Antibody Fv design against a DUF6968 domain-containing protein

The target was a DUF6968 domain-containing protein from Pseudomonadota.

Target sequence: MSTEQDDFQVSLERRLKVQRNPDSIVDIIIQIGYPKWTEPDIEARCPVAIRGDLGRVSDIAGIDPIDAMKNALTFVETYLKQKDSQTKVLWPDGESYF

Starting Fv, with heavy (HC) and light (LC) chains each numbered sequentially: VH: QVQLLESGAELARPGASVKLSCKASGYTFAGSRMQWVRQRPGQGLEWIGAIKPSNGITRYSQKFKGKATLTADTSSSTASMQLSSLASEDSAVYYCARQNNPVMYWGQGTSVTVSS VL: DIQMTQSPSSLSASLGGKVTITCKANQDLRYYIAWYQHKPGKGPRLLIYYTVLLQSGISSRFSGSGSGRDYSFSISNLEPEDAATYYCLQGLGLTYTFGGGTKLEIK

Here is the predicted structure of the unmutated complex.
């Protein structure tokens, strides 16, 4: 662990699976933290992690805390769609996520 | 759709000032930072600075402090950059770019030529 | 100020080939890097952001990777339209730094 940034208070979480090939299914956990102002009146950021995959991602920026949360959710959706085109992203019960 | 309409080409004498403008549409101008970038002939891209239009807060590259002054007028959705004490090395194409996360849209650039 | 070293400064490659461009920062960028394509007469075009995300409408032939101080950008199955200058951009704080650029020629 390189810094404290790997730890944050989780506000939202989703458990998924990734099938890398027919015989390799691994768990991933999407975690979204609490957005907050990081530069008063300029920029807010929202913690994101994709445990079991990218790990602790940078805090996602926005123009205010609500925008930072929106952008964090968009980052996750965009990344998962990109990943699904290469490997299959699944709900925990095995159904296709997309 | 996001559009950035930059002002027209400028020809200036050394020591003069010019003011470039960038009129924005298709997004909430007041809340997004506007970036300014230049490219001198044969050189790479250089970040100049940024302004948040809603409150006028600016950040500048150290190189451009004292050279560039950024302003924004939310009523007309227009960001402006004044370049002062122009020299031949300030001849370049100057871009505005809307920052929203992620950084997305650039104008086509405004040519500034400084010659005697 | 964060310093960015982009390599190579120029390169020439064949249609259908693959190229890789690197950027190295003087401090940990924590995934805050983007890659831009710039052609004469046009504004820069965002290709990759947050190290790994492909911008909407951009071909999956473009990809990015890296962490810490070391980041890479690749183009596979090169097409004539890929001839351009490519830049990395760090965005860790409220001030930004471009890499020096890489001019790509397609033979």
């Amino acid at each position: 662990m390189s810094t404290e940034q790997d730890d944050f208070q989780v506000s939202l979480e989703r458990r998924l699976k990734v099938q890398r090939n027919p015989d390799s299914i691994v768990d991933i956990i999407i975690q979204i933290g609490y957005p907050k102002w990081t530069e008063p009146d300029i920029e807010a950021r929202c913690p994101v992690a994709i445990r079991g995959d990218l790990g602790r991602v940078s805090d996602i920026a926005g123009i205010d805390p609500i925008d930072a949360m929106k952008n964090a959710l968009t980052f996750v959706e965009t990344y998962l769609k990109q990943k699904d085109s290469q490997t299959k992203v699944l709900w925990p019960d095995g159904e296709s996520y997309f | 759709q996001v559009q950035l309409l930059e002002s027209g080409a400028e020809l200036a004498r050394p020591g003069a000032s010019v003011k470039l403008s960038c009129k924005a549409s298709g997004y909430t101008f007041a809340g997004s930072r506007m970036q300014w970038v230049r490219q001198r002939p044969g050189q790479g891209l250089e970040w100049i600075g940024a302004i948040k239009p809603s409150n006028g807060i600016t950040r500048y590259s150290q190189k451009f402090k004292g050279k560039a002054t950024l302003t924004a007028d939310t009523s007309s959705s227009t960001a402006s950059m004044q370049l002062s004490s122009l020299a031949s090395e300030d001849s370049a194409v100057y871009y505005c770019a809307r920052q929203n996360n992620p950084v997305m849209y650039w104008g086509q650039g405004t040519s500034v030529t400084v010659s005697s | 100020d964060i310093q960015m070293t982009q390599s190579p400064s120029s390169l020439s490659a064949s249609l259908g080939g693959k190229v890789t461009i690197t950027c190295k920062a003087n401090q940990d960028l924590r995934y805050y890097i983007a890659w831009y394509q710039h052609k004469p007469g046009k504004g820069p075009r965002l290709l990759i952001y947050y190290t790994v995300l492909l911008q909407s409408g951009i071909s999956s032939r473009f990809s990015g990777s890296g962490s810490g101080r070391d980041y890479s950008f690749s183009i596979s199955n090169l097409e004539p339209e890929d001839a351009a200058t490519y830049y990395c951009l760090q965005g860790l704080g409220l001030t930004y730094t471009f890499g020096g650029g890489t001019k790509l020629e397609i033979k």

All structures and binding outcomes here are computational predictions, and none was measured.

The first candidate combined HC R33I, HC N100H and LC V52I, and was a far poorer predicted binder than the starting baseline. LC V52 had packed against target L54 and Y79 and hydrogen-bonded to Q82 through its backbone, while HC R33 only grazed target I42 and HC N100 had no stable partner. The mutant could not be placed reliably, leaving the responsible mutation unclear.

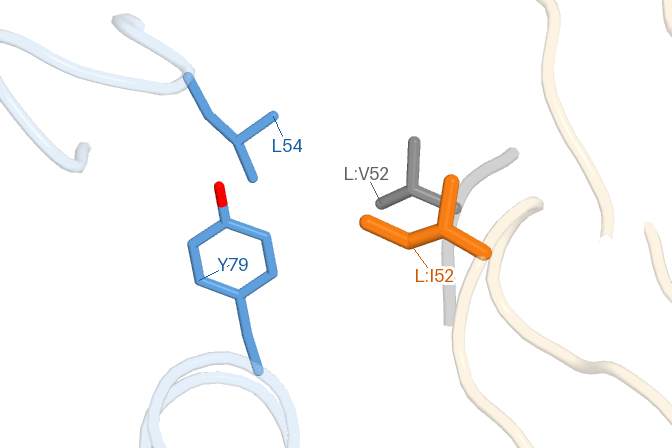
LC V52I beside target L54 and Y79, with the old side chain gray, the new one orange and target residues blue. The close-ups each come from a single predicted structure, whose polar contacts are dashed; a bond that most other predictions lack is treated as absent in the text.

LC L53F alone was predicted to weaken binding sharply. The leucine had rested on a largely hydrophobic helical surface formed by target F75, T78 and Y79. Phenylalanine gave no dependable complex, perhaps because the larger ring was hard to accommodate with the starting residues around it.

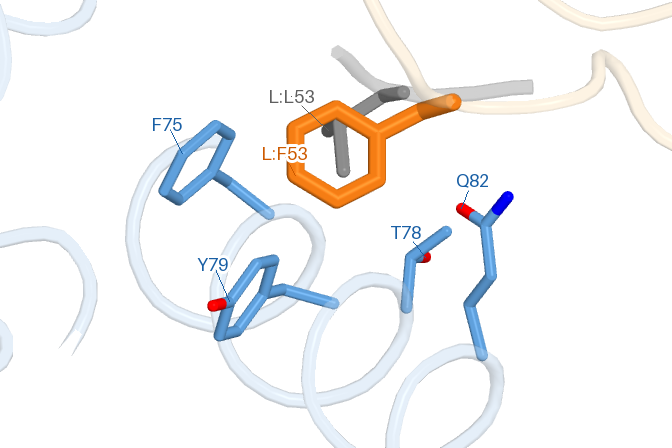
LC L53F with target F75, T78, Y79 and Q82.

With HC N100H alone, predicted affinity was also much lower. This CDR-H3 asparagine had no lasting target contact, so lost contacts did not explain the uncertain docking. The mutation could have accounted for the first candidate's result by itself.

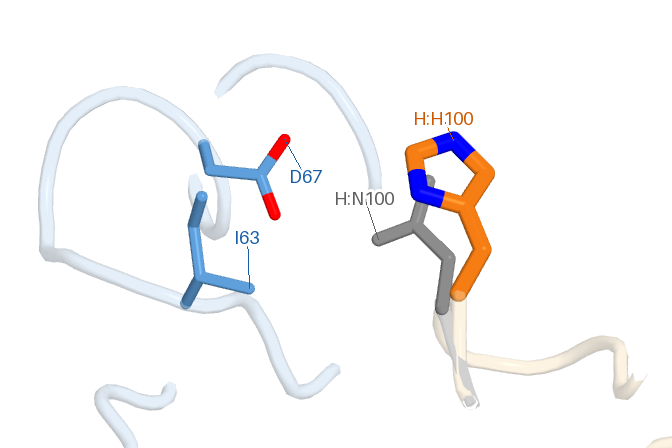
HC N100H near target I63 and D67, with the variant overlaid on the earlier design's pose.

Combining LC R30G, V52I and L53F produced a better predicted binder, which became the baseline. LC G30 made a backbone-to-backbone hydrogen bond with target S58, which the arginine's backbone had also bound. LC I52 kept target Y79 and Q82 but no longer packed on L54, which LC Y31 now covered, and LC F53 occupied the leucine's old patch. HC R59 gained a salt bridge to target E39, while LC Y32 lost its hold on target R45 and D59. Since L53F alone had fared badly, the ring apparently depended on one or both accompanying mutations.

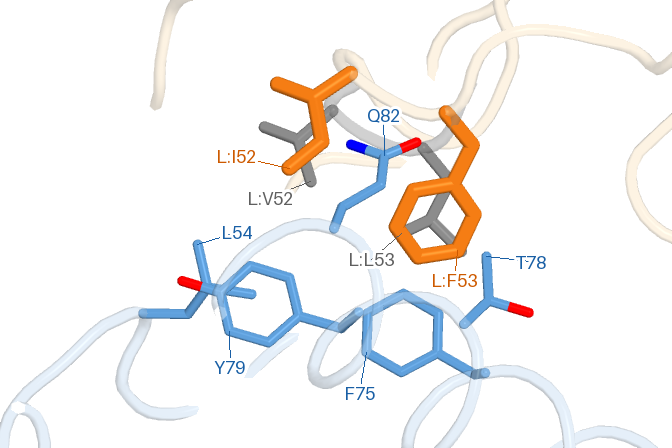
LC L53F and V52I with target L54, F75, T78, Y79 and Q82.

HC K52R and N55G, together with LC Y32L and L54I, made predicted binding far weaker, with no trustworthy placement. HC K52 had hydrogen-bonded to the backbone of target D41, I42 and I63, and HC N55 to that of D41, whereas both LC residues made only slight contact. Disrupting the CDR-H2 bonds was a plausible cause, since arginine changes the donor geometry and glycine has no side chain.

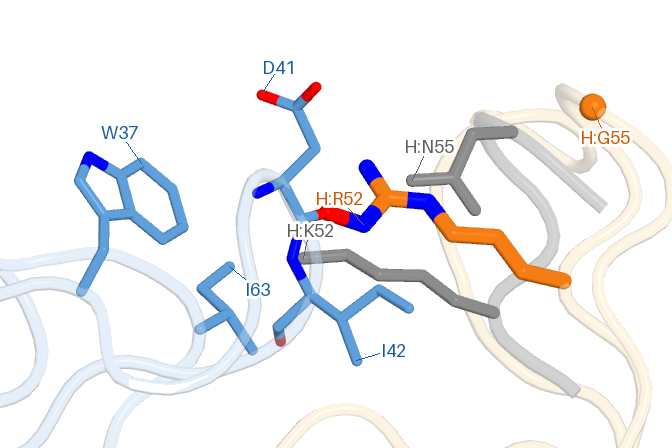
HC K52R and N55G with target W37, D41, I42 and I63.

The candidate carrying HC N55S, LC Y50F and LC L92S was likewise expected to bind much more weakly. Serine may have been too short to replace the HC N55 bond to target D41. LC Y50, which packed on target I60 and F75, lost its hydroxyl, and LC L92 had only brushed target R45 and S58. The complex was too uncertain to separate these effects.

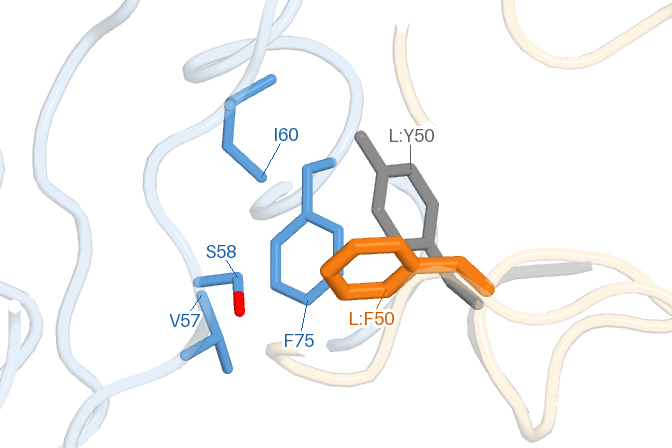
LC Y50F with target V57, S58, I60 and F75, with the variant overlaid on the earlier design's pose.

HC N101D and P102G with LC T51A and L92Y were predicted to strengthen binding, and all were carried forward. HC D101 retained the asparagine's packing on target A61 and added a hydrogen bond to its backbone, a natural role for a carboxylate. HC R33 gained a salt bridge to target E43. HC 102 and LC 51 had no stable contacts before or after, and LC Y92 merely skimmed target S58. Glycine may have let CDR-H3 adjust, but no mutation was isolated.

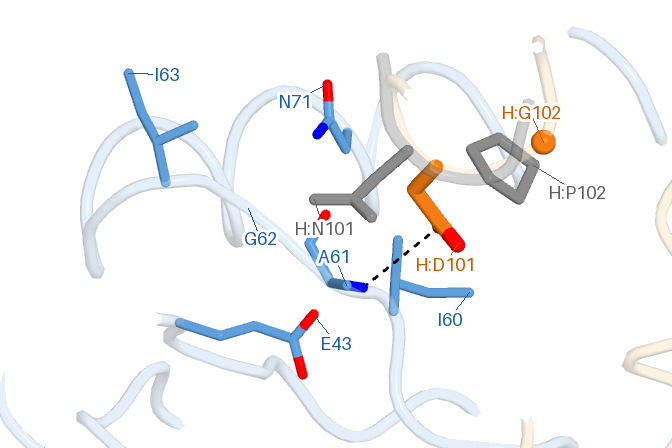
HC N101D and P102G with target E43, I60, A61, G62, I63 and N71.

HC R59Y was expected to hurt badly. The arginine had formed a salt bridge with target E39, which neutral tyrosine cannot do, and no credible complex emerged. A positive charge probably suited this acidic edge of the site.

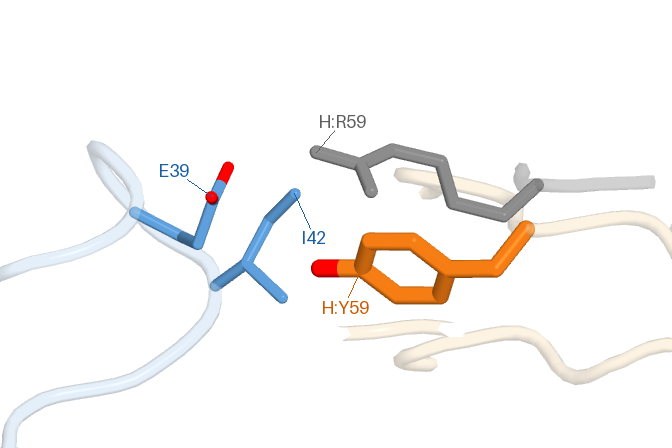
HC R59Y with target E39 and I42, with the variant overlaid on the earlier design's pose.

Predicted affinity fell steeply with HC S32P plus LC G91N, Y92R and L94M. HC P32 still grazed target I63, and LC M94 packed on target E39 and E43 as leucine had. LC N91 lost a faint contact with target R45, while LC R92 traded a light touch on target S58 for a backbone hydrogen bond to R45. LC Y32 gained bonds to the target backbone at D59 and A61. These gains apparently could not offset the lost links from HC R33, K52 and D101 to target E43, D41 and A61, respectively.

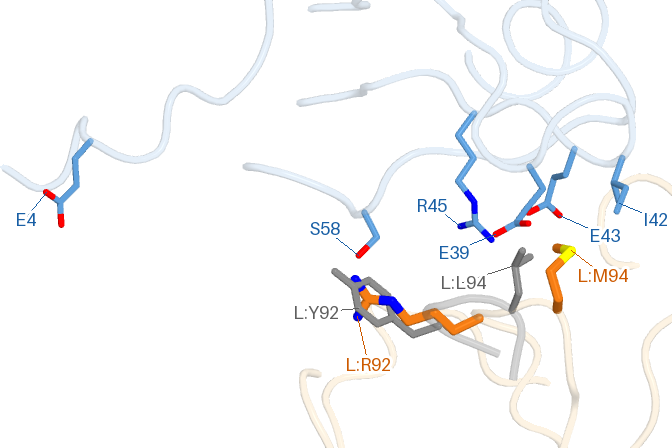
LC L94M and Y92R with target E4, E39, I42, E43, R45 and S58.

HC Q99D gave a much poorer predicted binder that could not be docked with any certainty. The glutamine had no persistent target contact, so the interface offered no explanation. A new charge at the base of CDR-H3 may have unsettled the loop.

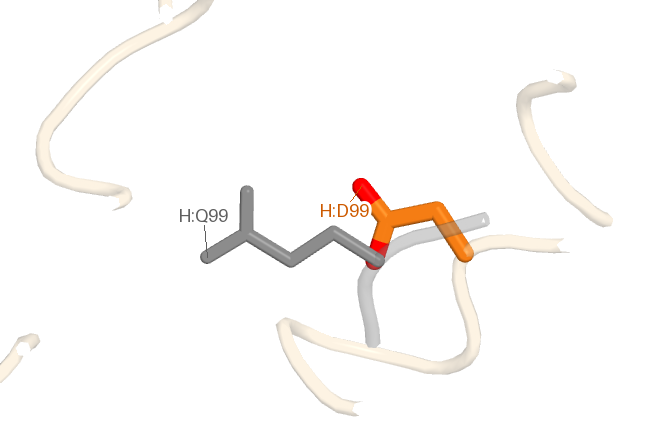
HC Q99D, with no target residue close enough to be drawn.

HC A30T was expected to help, and it joined the baseline. The CDR-H1 alanine had made no steady contact, and threonine only just reached target I63. HC K52 gained packing on I63 while losing its bond to the target I42 backbone, and HC I57 gained packing on target D41. The benefit therefore seemed indirect, through a reseating of CDR-H2.

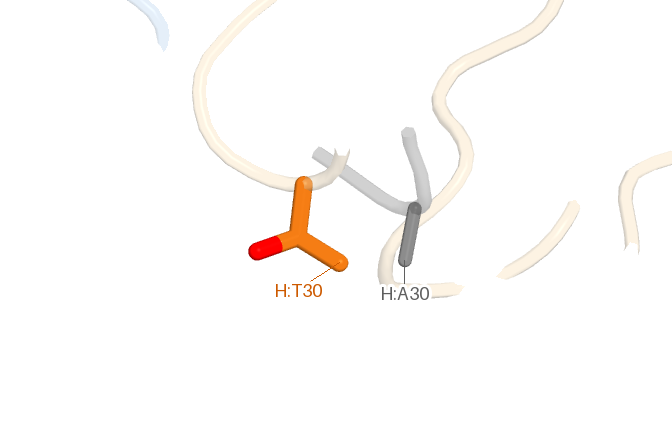
HC A30T, with no target residue close enough to be drawn.

With HC S32G, R33I and S54I, predicted binding was far weaker. HC R33 had paired with target E43 and packed on I63, but isoleucine merely grazed target I42. HC 32 stayed marginal and HC 54 stayed out of contact. The HC D101 bond to target A61 and LC L94 packing on E43 also disappeared, although HC R59 bridged to target E39, a contact absent from this baseline. Removing the arginine was a likely contributor, but was not tested alone.

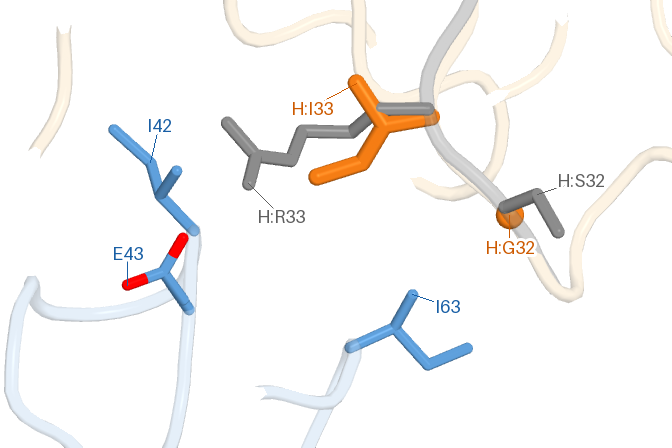
HC R33I and S32G with target I42, E43 and I63.

LC D28Y lowered predicted affinity. The aspartate had no regular partner, whereas tyrosine packed on target E4, outside the main site. LC I52 gained packing on target Y79, but hydrogen bonds from HC D101 to target A61, LC Y31 to target L54, and LC L54 to target Q82 were lost. The peripheral contact seemed to come at the expense of central ones.

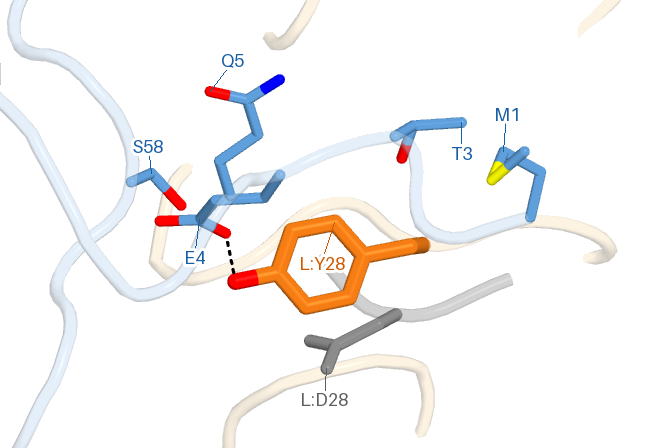
LC D28Y with target M1, T3, E4, Q5 and S58.

HC G31I and V103K with LC G91S left predicted binding about the same, so the baseline stayed. HC I31 packed on target I63, which glycine had only brushed. HC 103 remained out of contact, and LC S91 lost a slight touch on target R45. Gains elsewhere, including HC D101 on target N71 and LC Y32 on target I60, appeared to balance the loss of the HC R33 salt bridge and of HC K52 packing on target D41 and I42.

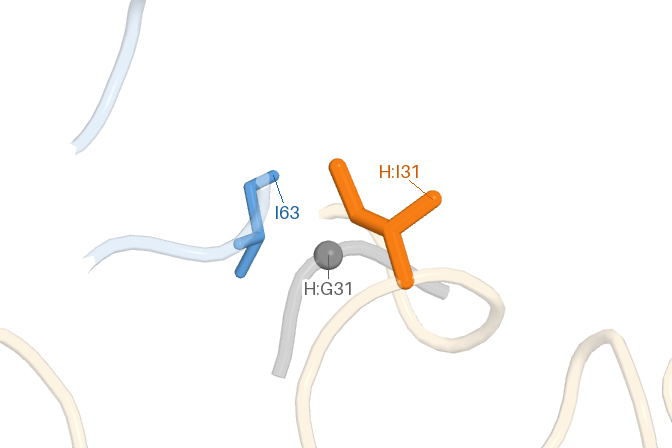
HC G31I beside target I63, with the old binder overlaid on the new pose.

HC K52N and N55I with LC Y50F and L54I were predicted to weaken binding severely, and the binding mode became indeterminate. Asparagine lacks the reach and charge with which HC K52 had engaged the target D41 and I63 backbone, and isoleucine cannot make the HC N55 hydrogen bond. LC Y50 had packed on target I60 and F75, and the LC L54 backbone had bonded to target Q82. The CDR-H2 changes were again plausible causes, though the LC mutations could not be excluded.

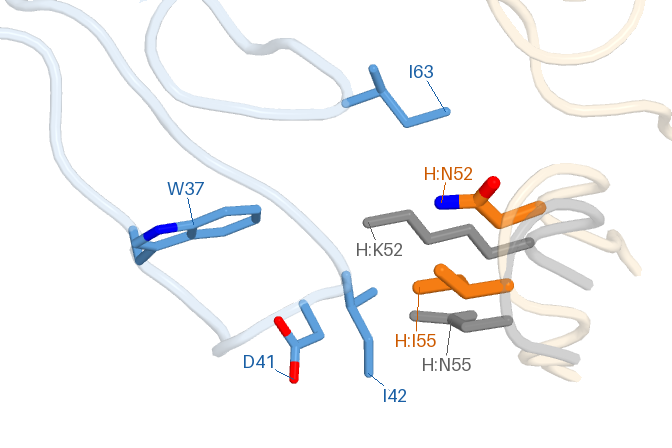
HC K52N and N55I with target W37, D41, I42 and I63.

HC G31I, S54I and N100H together gave much lower predicted affinity. HC I31 again packed on target I63, HC I54 found no partner, and HC H100 lost the asparagine's faint contact with target N71. Despite some gains elsewhere, HC K52 lost packing on target D41 and I63, and HC D101 lost its bond to A61. N100H was the leading suspect given its earlier result alone, although S54I was not cleared.

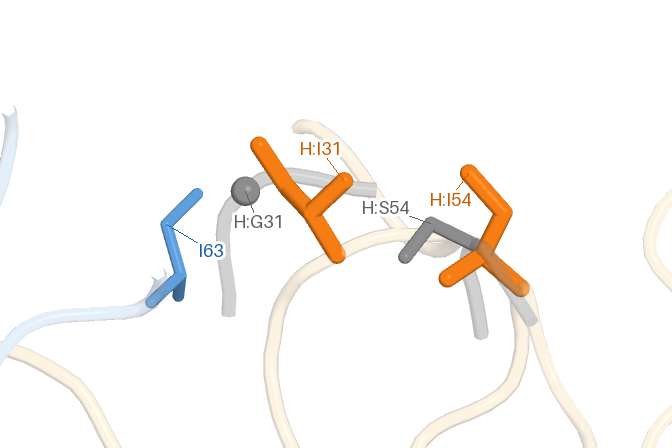
HC G31I and S54I with target I63.

The best design was the baseline established by HC A30T, which also carried HC N101D and P102G and LC R30G, T51A, V52I, L53F and L92Y. It was a far better predicted binder than the start, with a confidently modelled interface.

Final sequence: VH: QVQLLESGAELARPGASVKLSCKASGYTFTGSRMQWVRQRPGQGLEWIGAIKPSNGITRYSQKFKGKATLTADTSSSTASMQLSSLASEDSAVYYCARQNDGVMYWGQGTSVTVSS VL: DIQMTQSPSSLSASLGGKVTITCKANQDLGYYIAWYQHKPGKGPRLLIYYAIFLQSGISSRFSGSGSGRDYSFSISNLEPEDAATYYCLQGYGLTYTFGGGTKLEIK

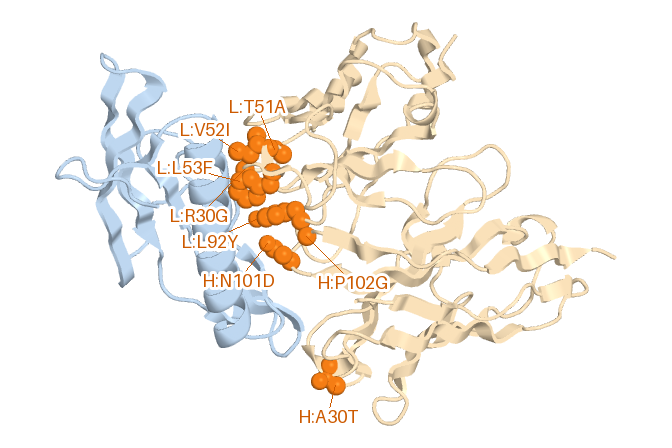
The whole final complex, with the target pale blue, the binder pale orange and side chains that differ from the start as orange spheres.

Overall, the predictions favored polar side chains against the target's exposed backbone: lysine at HC 52 for D41 and I63, asparagine at HC 55 for D41, and aspartate at HC 101 for A61. They favored arginine at HC 33 and 59, facing target E43 and E39, although neither salt bridge appeared in every model. HC I57 and LC L94 supplied aliphatic packing around target I42.

On the LC side, the predictions favored aromatic and aliphatic cover, with Y50 on target I60 and F75, Y31 and I52 on target L54, and F53 on target F75, T78 and Y79. That phenylalanine was favorable only when introduced alongside LC G30 and I52. The backbone of LC G30 bonded to target S58, and those of LC I52 and L54 to target Q82.

The predictions argued against HC Q99D, N100H and R59Y, LC D28Y, and combinations replacing HC K52 or N55. They also disfavored gaining outlying contacts at the cost of the central hydrogen bonds: the one between HC D101 and target A61 went missing repeatedly in poorer predicted binders.